The target is an RNA methyltransferase from Pentapetalae.

Target sequence: MGFTHRESGTMLGAPKQFLSVTKWIHLNWGDDGLISLFTKIWRLLHPGGVFVLEPQPWESYEKNRRVSETTASNYRSIMFRPESFQEILLDKIGFRMVEDVTSGLSDTRTGFDRPIFAFYK

Starting antibody Fv, numbered sequentially along each chain: VH: QVQLVESGGGVVQPGRSLRLSCAASGFTISEYNMHWVRQAPGKGLEWVALIRARTGSTYYSDSVKGRFTISRDNSKNTLYLQLKSLRPDDTAVYYCVGSRRDDDGLLFNHWGQGTLVTVSS VL: DIQMTQSPSSLSASIGDRVTITCRASRHISKRLNWYQHKPGRAPKLLIYEASKLYAGVPSRFSGSGSGTDFTFTISSLQPEDFATYYCQQTFLFPGAFGGGTKVDIK

Modelled complex:
Amino acid sequence: MGFTHRESGTMLGAPKQFLSVTKWIHLNWGDDGLISLFTKIWRLLHPGGVFVLEPQPWESYEKNRRVSETTASNYRSIMFRPESFQEILLDKIGFRMVEDVTSGLSDTRTGFDRPIFAFYK
Amino acid sequence: QVQLVESGGGVVQPGRSLRLSCAASGFTISEYNMHWVRQAPGKGLEWVALIRARTGSTYYSDSVKGRFTISRDNSKNTLYLQLKSLRPDDTAVYYCVGSRRDDDGLLFNHWGQGTLVTVSS
Amino acid sequence: DIQMTQSPSSLSASIGDRVTITCRASRHISKRLNWYQHKPGRAPKLLIYEASKLYAGVPSRFSGSGSGTDFTFTISSLQPEDFATYYCQQTFLFPGAFGGGTKVDIK
Repeated sequence: MGFTHRESGTMLGAPKQFLSVTKWIHLNWGDDGLISLFTKIWRLLHPGGVFVLEPQPWESYEKNRRVSETTASNYRSIMFRPESFQEILLDKIGFRMVEDVTSGLSDTRTGFDRPIFAFYK
Repeated sequence: QVQLVESGGGVVQPGRSLRLSCAASGFTISEYNMHWVRQAPGKGLEWVALIRARTGSTYYSDSVKGRFTISRDNSKNTLYLQLKSLRPDDTAVYYCVGSRRDDDGLLFNHWGQGTLVTVSS
Repeated sequence: DIQMTQSPSSLSASIGDRVTITCRASRHISKRLNWYQHKPGRAPKLLIYEASKLYAGVPSRFSGSGSGTDFTFTISSLQPEDFATYYCQQTFLFPGAFGGGTKVDIK
């Protein structure tokens, strides 16, 4: 399982499944895998760099929790809901600023109401 | 038939150490997020420490970080809390708690009866 | 650092009474709130999770409601075994802070 997030703030032309990579890492590797992902992104960014995140809603986790035995097991242990990701990224990981960039970056098929955030190092 | 039984509490002087144990039956502790939660006399419940299901990553409240160590022995199905550099405000009943997410939410659903730690001032 | 404010801190009630307890979060926590019953010398017991969902084996006289910052826990007809202290807990941000508790005493 590799990290596939882009370094730019633009996701034009990306398939929907690339926008949900965080959910799949979270389900396959649990909270520890999610924290490792966020930490690695932060470390790889230069000062002033930006990480763009479209958190999947908890309902999406619920729908996909039984894809494998691994995702079902991790689902039972998850304590960091997507609603907490902003606070985690700012307070625990160390991004200094966040901006709501939803209207410029939404996936036109199903992302109409989901927020998209830009986190600055 | 789930049961958590804490032991190892007692009266100790400030600056001393104590080890609490929590023997589990009816479930496998490595499959649960395991916590210690304490209640000081006349006060509410305070979360103290976590060891994660499977991976064993640990987290601590700021009030105990650097002084307390949570651990487990999977072969004995037993959770531990090593309390070092005890202070009078560590006086509390200490509860062993299991948490797990079911289909509907995050549940702190397995609690022990508690063990009393008294740190004389 | 979500603070949970629970009220009242204590109340007296008779068997058969309707009892209402409130819990307020210092920030929006959606429905991420649990309720517990605690009797001295016993393990705390989960009653309600996700603000309103009844845990398995819990009698239907217990209920919860609310979302956002304001939450209510109700015992529709108080029974002798319900005299206890009740706690809310937010499950929105790890590690999950508890309210200060509400002691329900016999009148």

All structures and outcomes here are computed, not measured in experiments.

What happens with heavy-chain R100K, D103P and G105L plus light-chain E50P? R100 lies against target R76, D103 forms a salt bridge with target R65, and the other two make no steady contact. Computed binding goes down sharply. The variant has no reliable pose; the lost salt bridge and loop-stiffening prolines are possible causes.

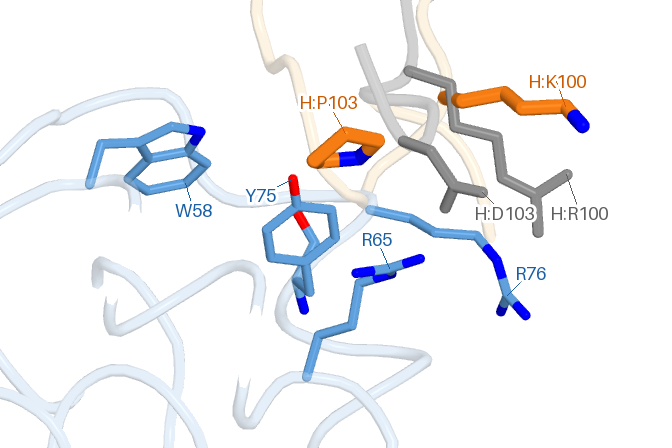
Heavy-chain D103P and R100K, overlaid on the earlier pose near target R65 and R76, with old side chains gray, new ones orange and target residues blue. Each close-up shows one of several predicted models, with close polar atoms joined by dashes; the text counts only contacts that most of the models share.

How do heavy-chain L50W, S57A, R101Q and L106I fare? L50 and, faintly, L106 touch target M79, while S57 hydrogen-bonds to target D32. R101 rests on target W58, Y75 and R76 and bonds to the target's backbone. Predicted binding is reduced. The placement becomes uncertain, and no single change can be blamed.

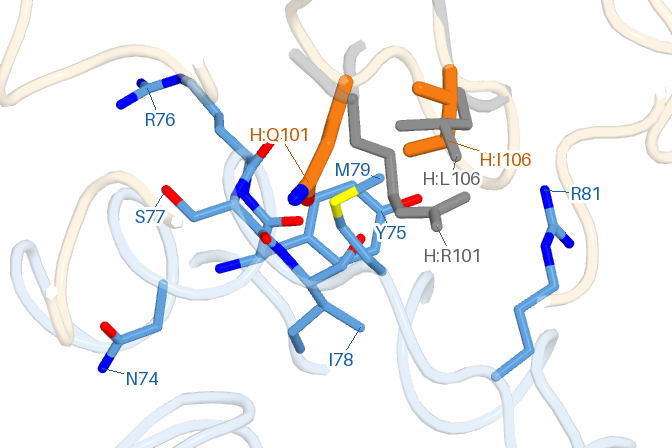
Heavy-chain R101Q and L106I, overlaid on the earlier pose beside target N74 through M79.

What about light-chain R32L and F94Y? R32 lies against target R81 despite their like charges, and F94 covers target M79 and F80. This variant scores far below the starting design. With no dependable pose, the contacts cannot explain why.

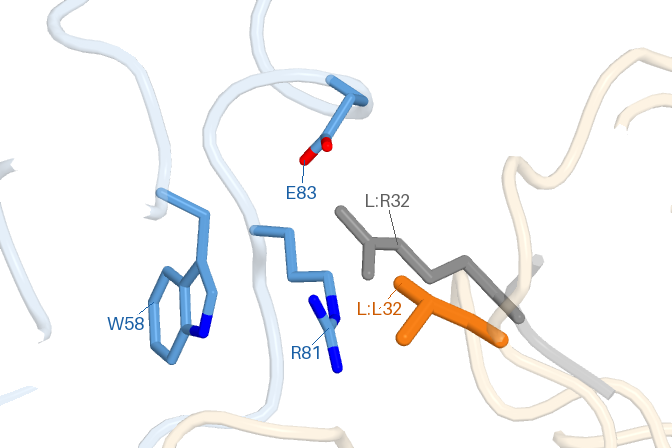
Light-chain R32L, overlaid on the earlier pose near target W58, R81 and E83.

What follows from heavy-chain S57R, R101F and D103Q with light-chain R32D? The old residues contact target D32, the stretch around R76, R65 and R81, respectively. The variant is predicted to bind much more weakly and finds no convincing position. R57 and light-chain D32 would seem to complement the target's charges, but that may not offset disturbing so many contacts.

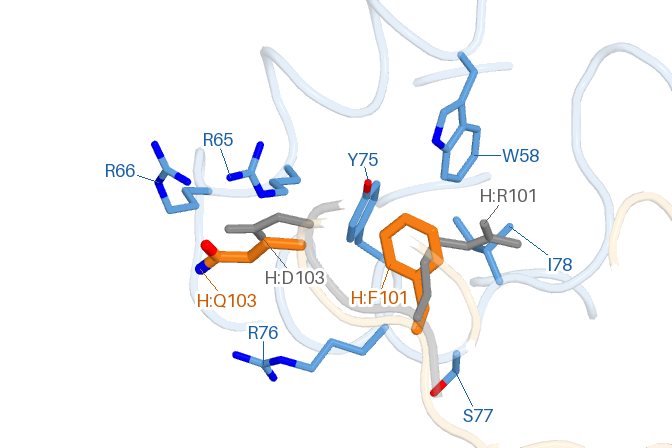
Heavy-chain R101F and D103Q, overlaid on the earlier pose near target W58, R65 and R76.

What does heavy-chain R100Y do alone? The arginine in CDR-H3 presses against target R76, another positive residue. Computed binding goes down, and the pose is uncertain. Arginines can stack their flat ends despite their charge, which may make this pairing more useful than it looks.

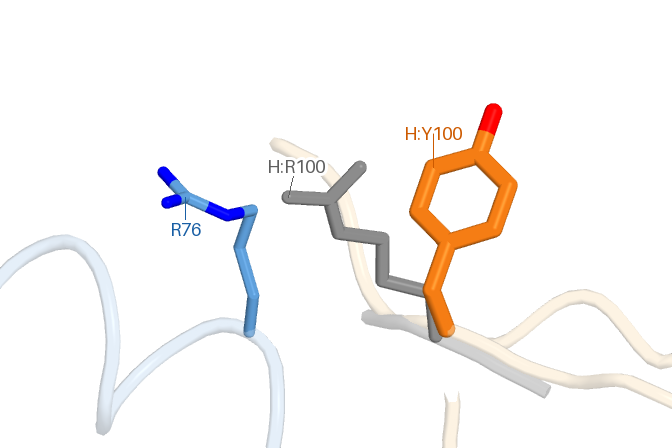
Heavy-chain R100Y beside target R76.

How about heavy-chain N33Y and S57K? N33 bonds to the backbone of target S77 and touches M79, while S57 bonds to target D32. Predicted binding is greatly reduced. No trustworthy pose emerges, perhaps because larger side chains disrupt these short-range hydrogen bonds.

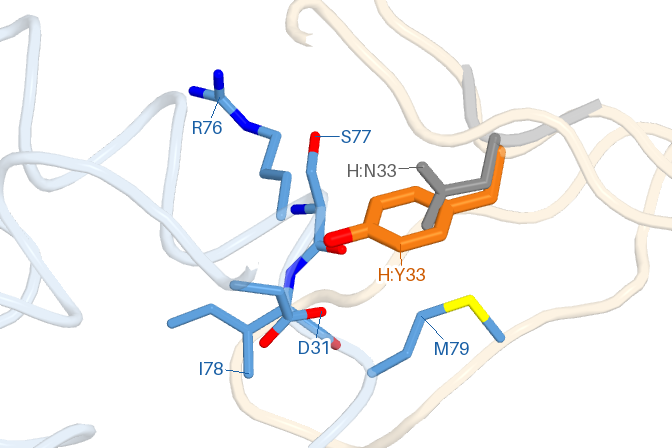
Heavy-chain N33Y, overlaid on the earlier pose near target D31, S77 and M79.

What comes of light-chain T91Y, at a CDR-L3 position with no steady target contact? Computed binding goes up, and the change is kept. Y91 only grazes target M79, so it probably acts by reshaping neighboring loops. Heavy-chain R52 gains contact with target F80, heavy-chain D103 moves its salt bridge from target R65 to R76, and heavy-chain R101 leaves target W58.

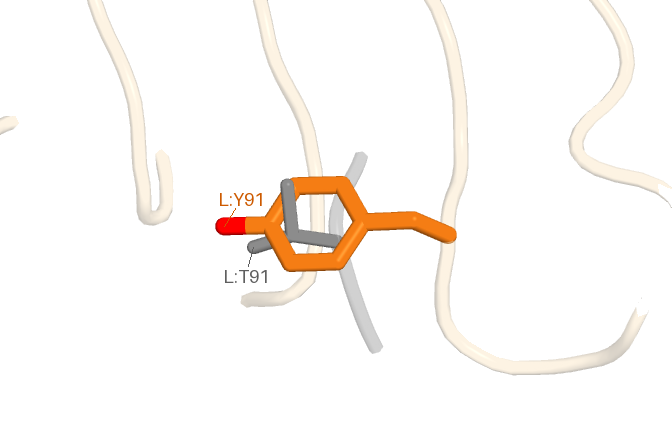
Light-chain T91Y, with no target residue close enough to be drawn.

What if heavy-chain R52S, R54K and S99E are combined with light-chain R32N? R52 forms salt bridges with target D31 and D32, R54 bonds to target S73, and S99 has no steady partner. Light-chain R32 touches target R81 and now bonds to the backbone of M79. The variant scores far below the best design so far. Its placement is unreliable, plausibly because several polar anchors change together.

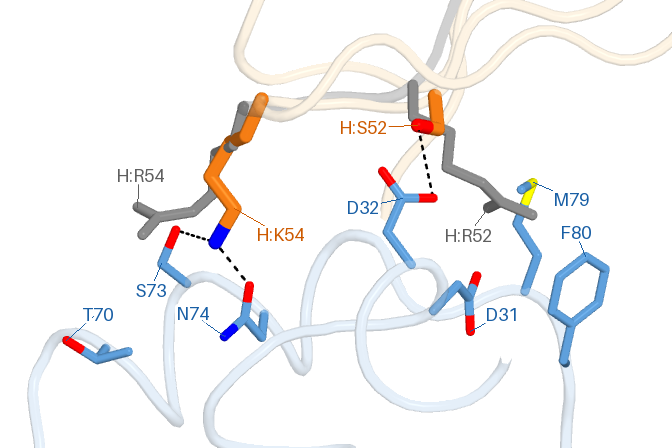
Heavy-chain R52S and R54K near target D31, D32 and S73.

What is the effect of heavy-chain G105D and F108E in CDR-H3? G105 brushes target Y75, and F108 makes no steady contact. Predicted binding is improved, and both changes carry forward. D105 hydrogen-bonds to Y75 and rests against it, apparently outweighing the like charge of nearby target E62 and a lost salt bridge between heavy-chain D104 and target R66. E108 has no steady partner either, though an indirect contribution remains possible.

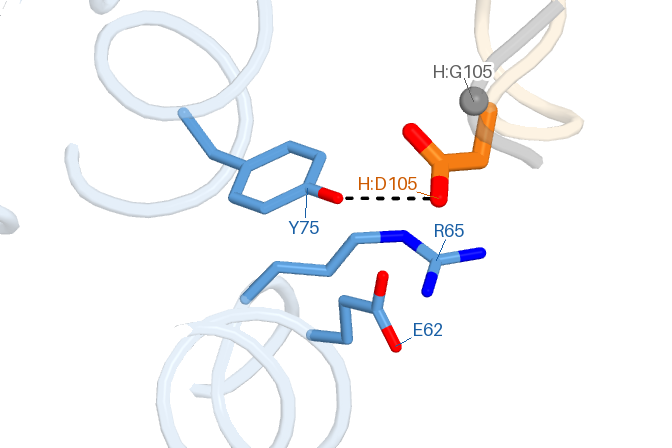
Heavy-chain G105D near target E62, R65 and Y75.

What does light-chain L93P do? This CDR-L3 leucine now lies against E87 on a target helix. Computed binding drops steeply, and the pose cannot be trusted. Proline offers less reach and restricts the backbone, which could distort the loop.

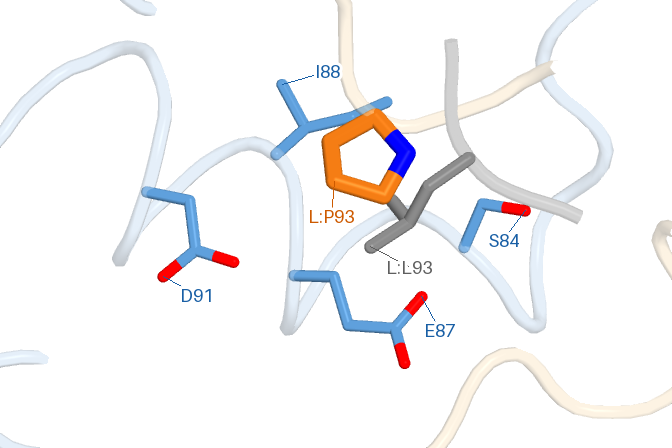
Light-chain L93P near target S84, E87, I88 and D91.

How does light-chain R32N behave by itself? The arginine reaches target R81 and the backbone of M79. The variant is predicted to bind more weakly. N32 loses both contacts and merely skims target E83, suggesting that arginine's reach is worth the like charge.

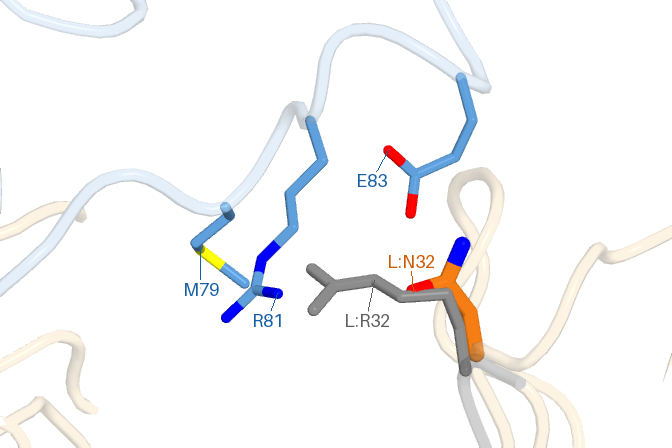
Light-chain R32N near target M79, R81 and E83.

What about heavy-chain R52H, R54N and S57H with light-chain F94M? R52 pairs with target D31 and D32, R54 and S57 bond to target S73 and D32, respectively, and F94 covers target M79 and F80. Computed binding goes up, and all four changes are kept.

H52 gives up the salt bridges but hydrogen-bonds to target D31 and the backbone of S77. N54 retains the bond to target S73, and H57 rests on target D32. Light-chain M94 touches target F80 and bonds through its backbone to target K92, while heavy-chain Y59 gains contact with F80. A closer fit may explain the gain, but no change can be credited alone.

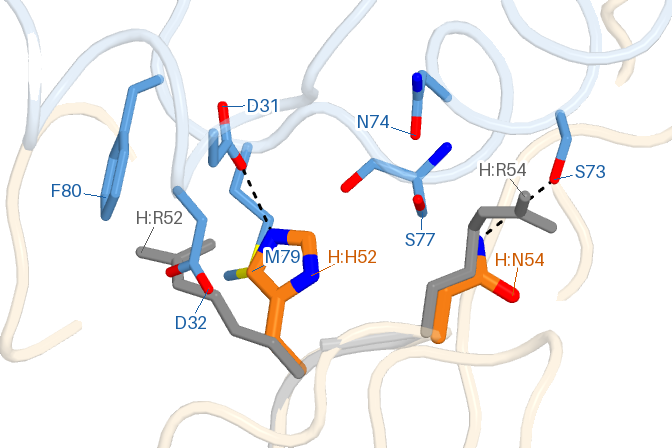
Heavy-chain R52H and R54N near target D31, D32, S73 and S77.

What happens with heavy-chain Y59G and light-chain S30P? Y59 sits against target F80, and S30 only just reaches target E83. Predicted binding is sharply reduced, with no credible pose. Glycine removes an aromatic contact and proline may strain CDR-L1, so either could be responsible.

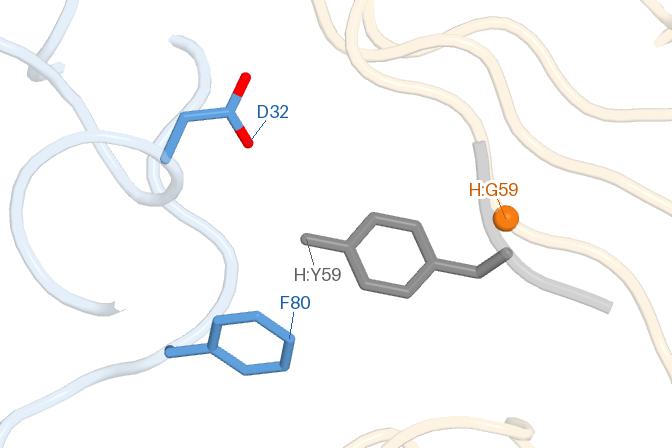
Heavy-chain Y59G near target D32 and F80.

How do heavy-chain H52L and R100Q fare? H52 bonds to target D31 and S77, and R100 leans on target R76. The pair scores far below the best design so far. Q100 still touches R76, but L52 only grazes target D31, D32 and M79, and heavy-chain T55 loses its bond to D32. A nonpolar side chain probably suits this acidic patch poorly, though Q100 may share the blame.

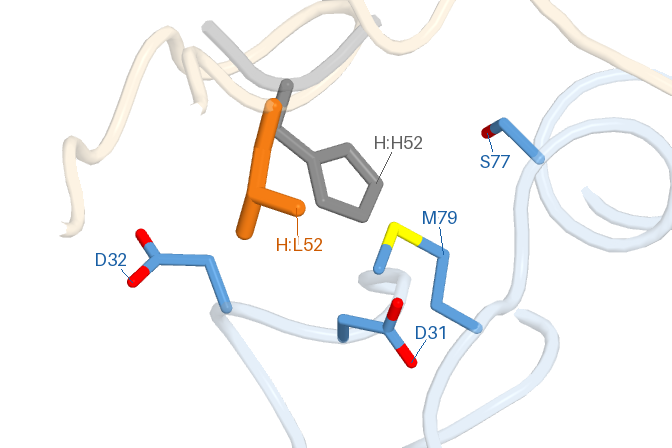
Heavy-chain H52L near target D31, D32, S77 and M79.

What does heavy-chain H52M do on its own to the position linking target D31 and S77? Computed binding goes down. M52 touches target D31, M79 and F80 but makes neither of histidine's hydrogen bonds, and light-chain F92 loses its backbone bond to target S84. The added nonpolar contact apparently does not compensate.

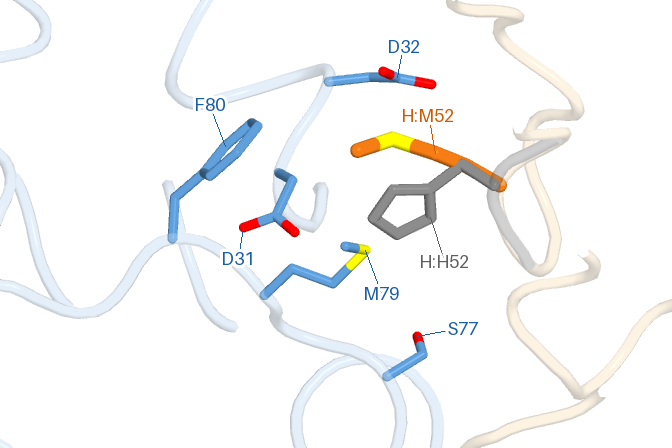
Heavy-chain H52M near target D31, S77, M79 and F80.

What results from heavy-chain H52Y, A53S, N54Y and Y59H, all in CDR-H2? H52 bonds to target D31 and S77, A53 brushes S77, N54 bonds to target S73, and Y59 touches target F80. The variant is predicted to bind far more weakly. Y52 keeps the D31 bond but loses S77, Y54 touches S73 without bonding, and H59 trades F80 for a bond to target D32. Heavy-chain T55 loses D32, so the bulkier rings may be displacing the loop.

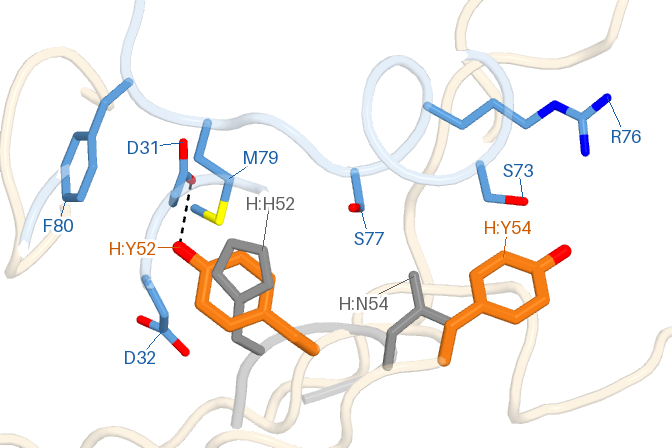
Heavy-chain H52Y and N54Y near target D31, D32, S73 and S77.

What about heavy-chain N33H and T55G? N33 touches target M79 and bonds to the backbone of S77, while T55 both touches and bonds to target D32. Predicted binding is greatly reduced. H33 preserves asparagine's contacts, but G55 scarcely reaches D32, and light-chain F92 loses its bond to target S84. The missing threonine is a plausible cause, although the changes are not tested separately.

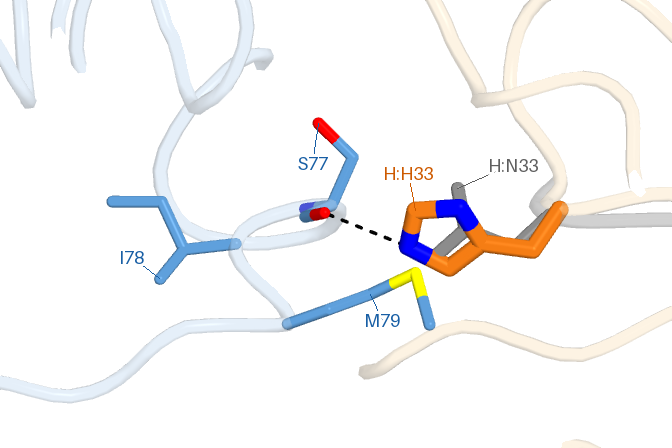
Heavy-chain N33H near target S77, I78 and M79.

The best design overall carries heavy-chain R52H, R54N, S57H, G105D and F108E with light-chain T91Y and F94M. Its modelled interface is confident, and it scores far above the start.

Final sequence: VH: QVQLVESGGGVVQPGRSLRLSCAASGFTISEYNMHWVRQAPGKGLEWVALIHANTGHTYYSDSVKGRFTISRDNSKNTLYLQLKSLRPDDTAVYYCVGSRRDDDDLLENHWGQGTLVTVSS VL: DIQMTQSPSSLSASIGDRVTITCRASRHISKRLNWYQHKPGRAPKLLIYEASKLYAGVPSRFSGSGSGTDFTFTISSLQPEDFATYYCQQYFLMPGAFGGGTKVDIK

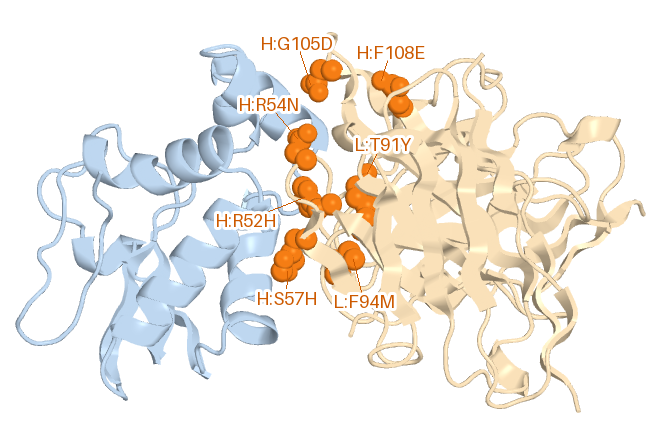
The final complex, with the target pale blue, the binder pale orange and side chains that differ from the start as orange spheres.

The predictions favor compact hydrogen-bonding side chains facing target D31, D32, S73 and S77: heavy-chain N33, H52, N54 and T55. Target M79 and F80 take nonpolar or aromatic cover from heavy-chain L50 and Y59 and light-chain M94, helped perhaps indirectly by light-chain Y91. Light-chain F92 and L93 lie along the target helix bearing E83, S84 and E87.

Heavy-chain D103 and light-chain E50 supply acidic partners for target R76 and R81, heavy-chain D105 bonds to target Y75, and light-chain R27 pairs with target D91. The arginines at heavy-chain 100 and 101 and light-chain 32 appear worth keeping despite their positive neighbors. The predictions argue against nonpolar residues at heavy-chain 52, proline at light-chain 93 and, less certainly, glycine in place of heavy-chain T55 or Y59.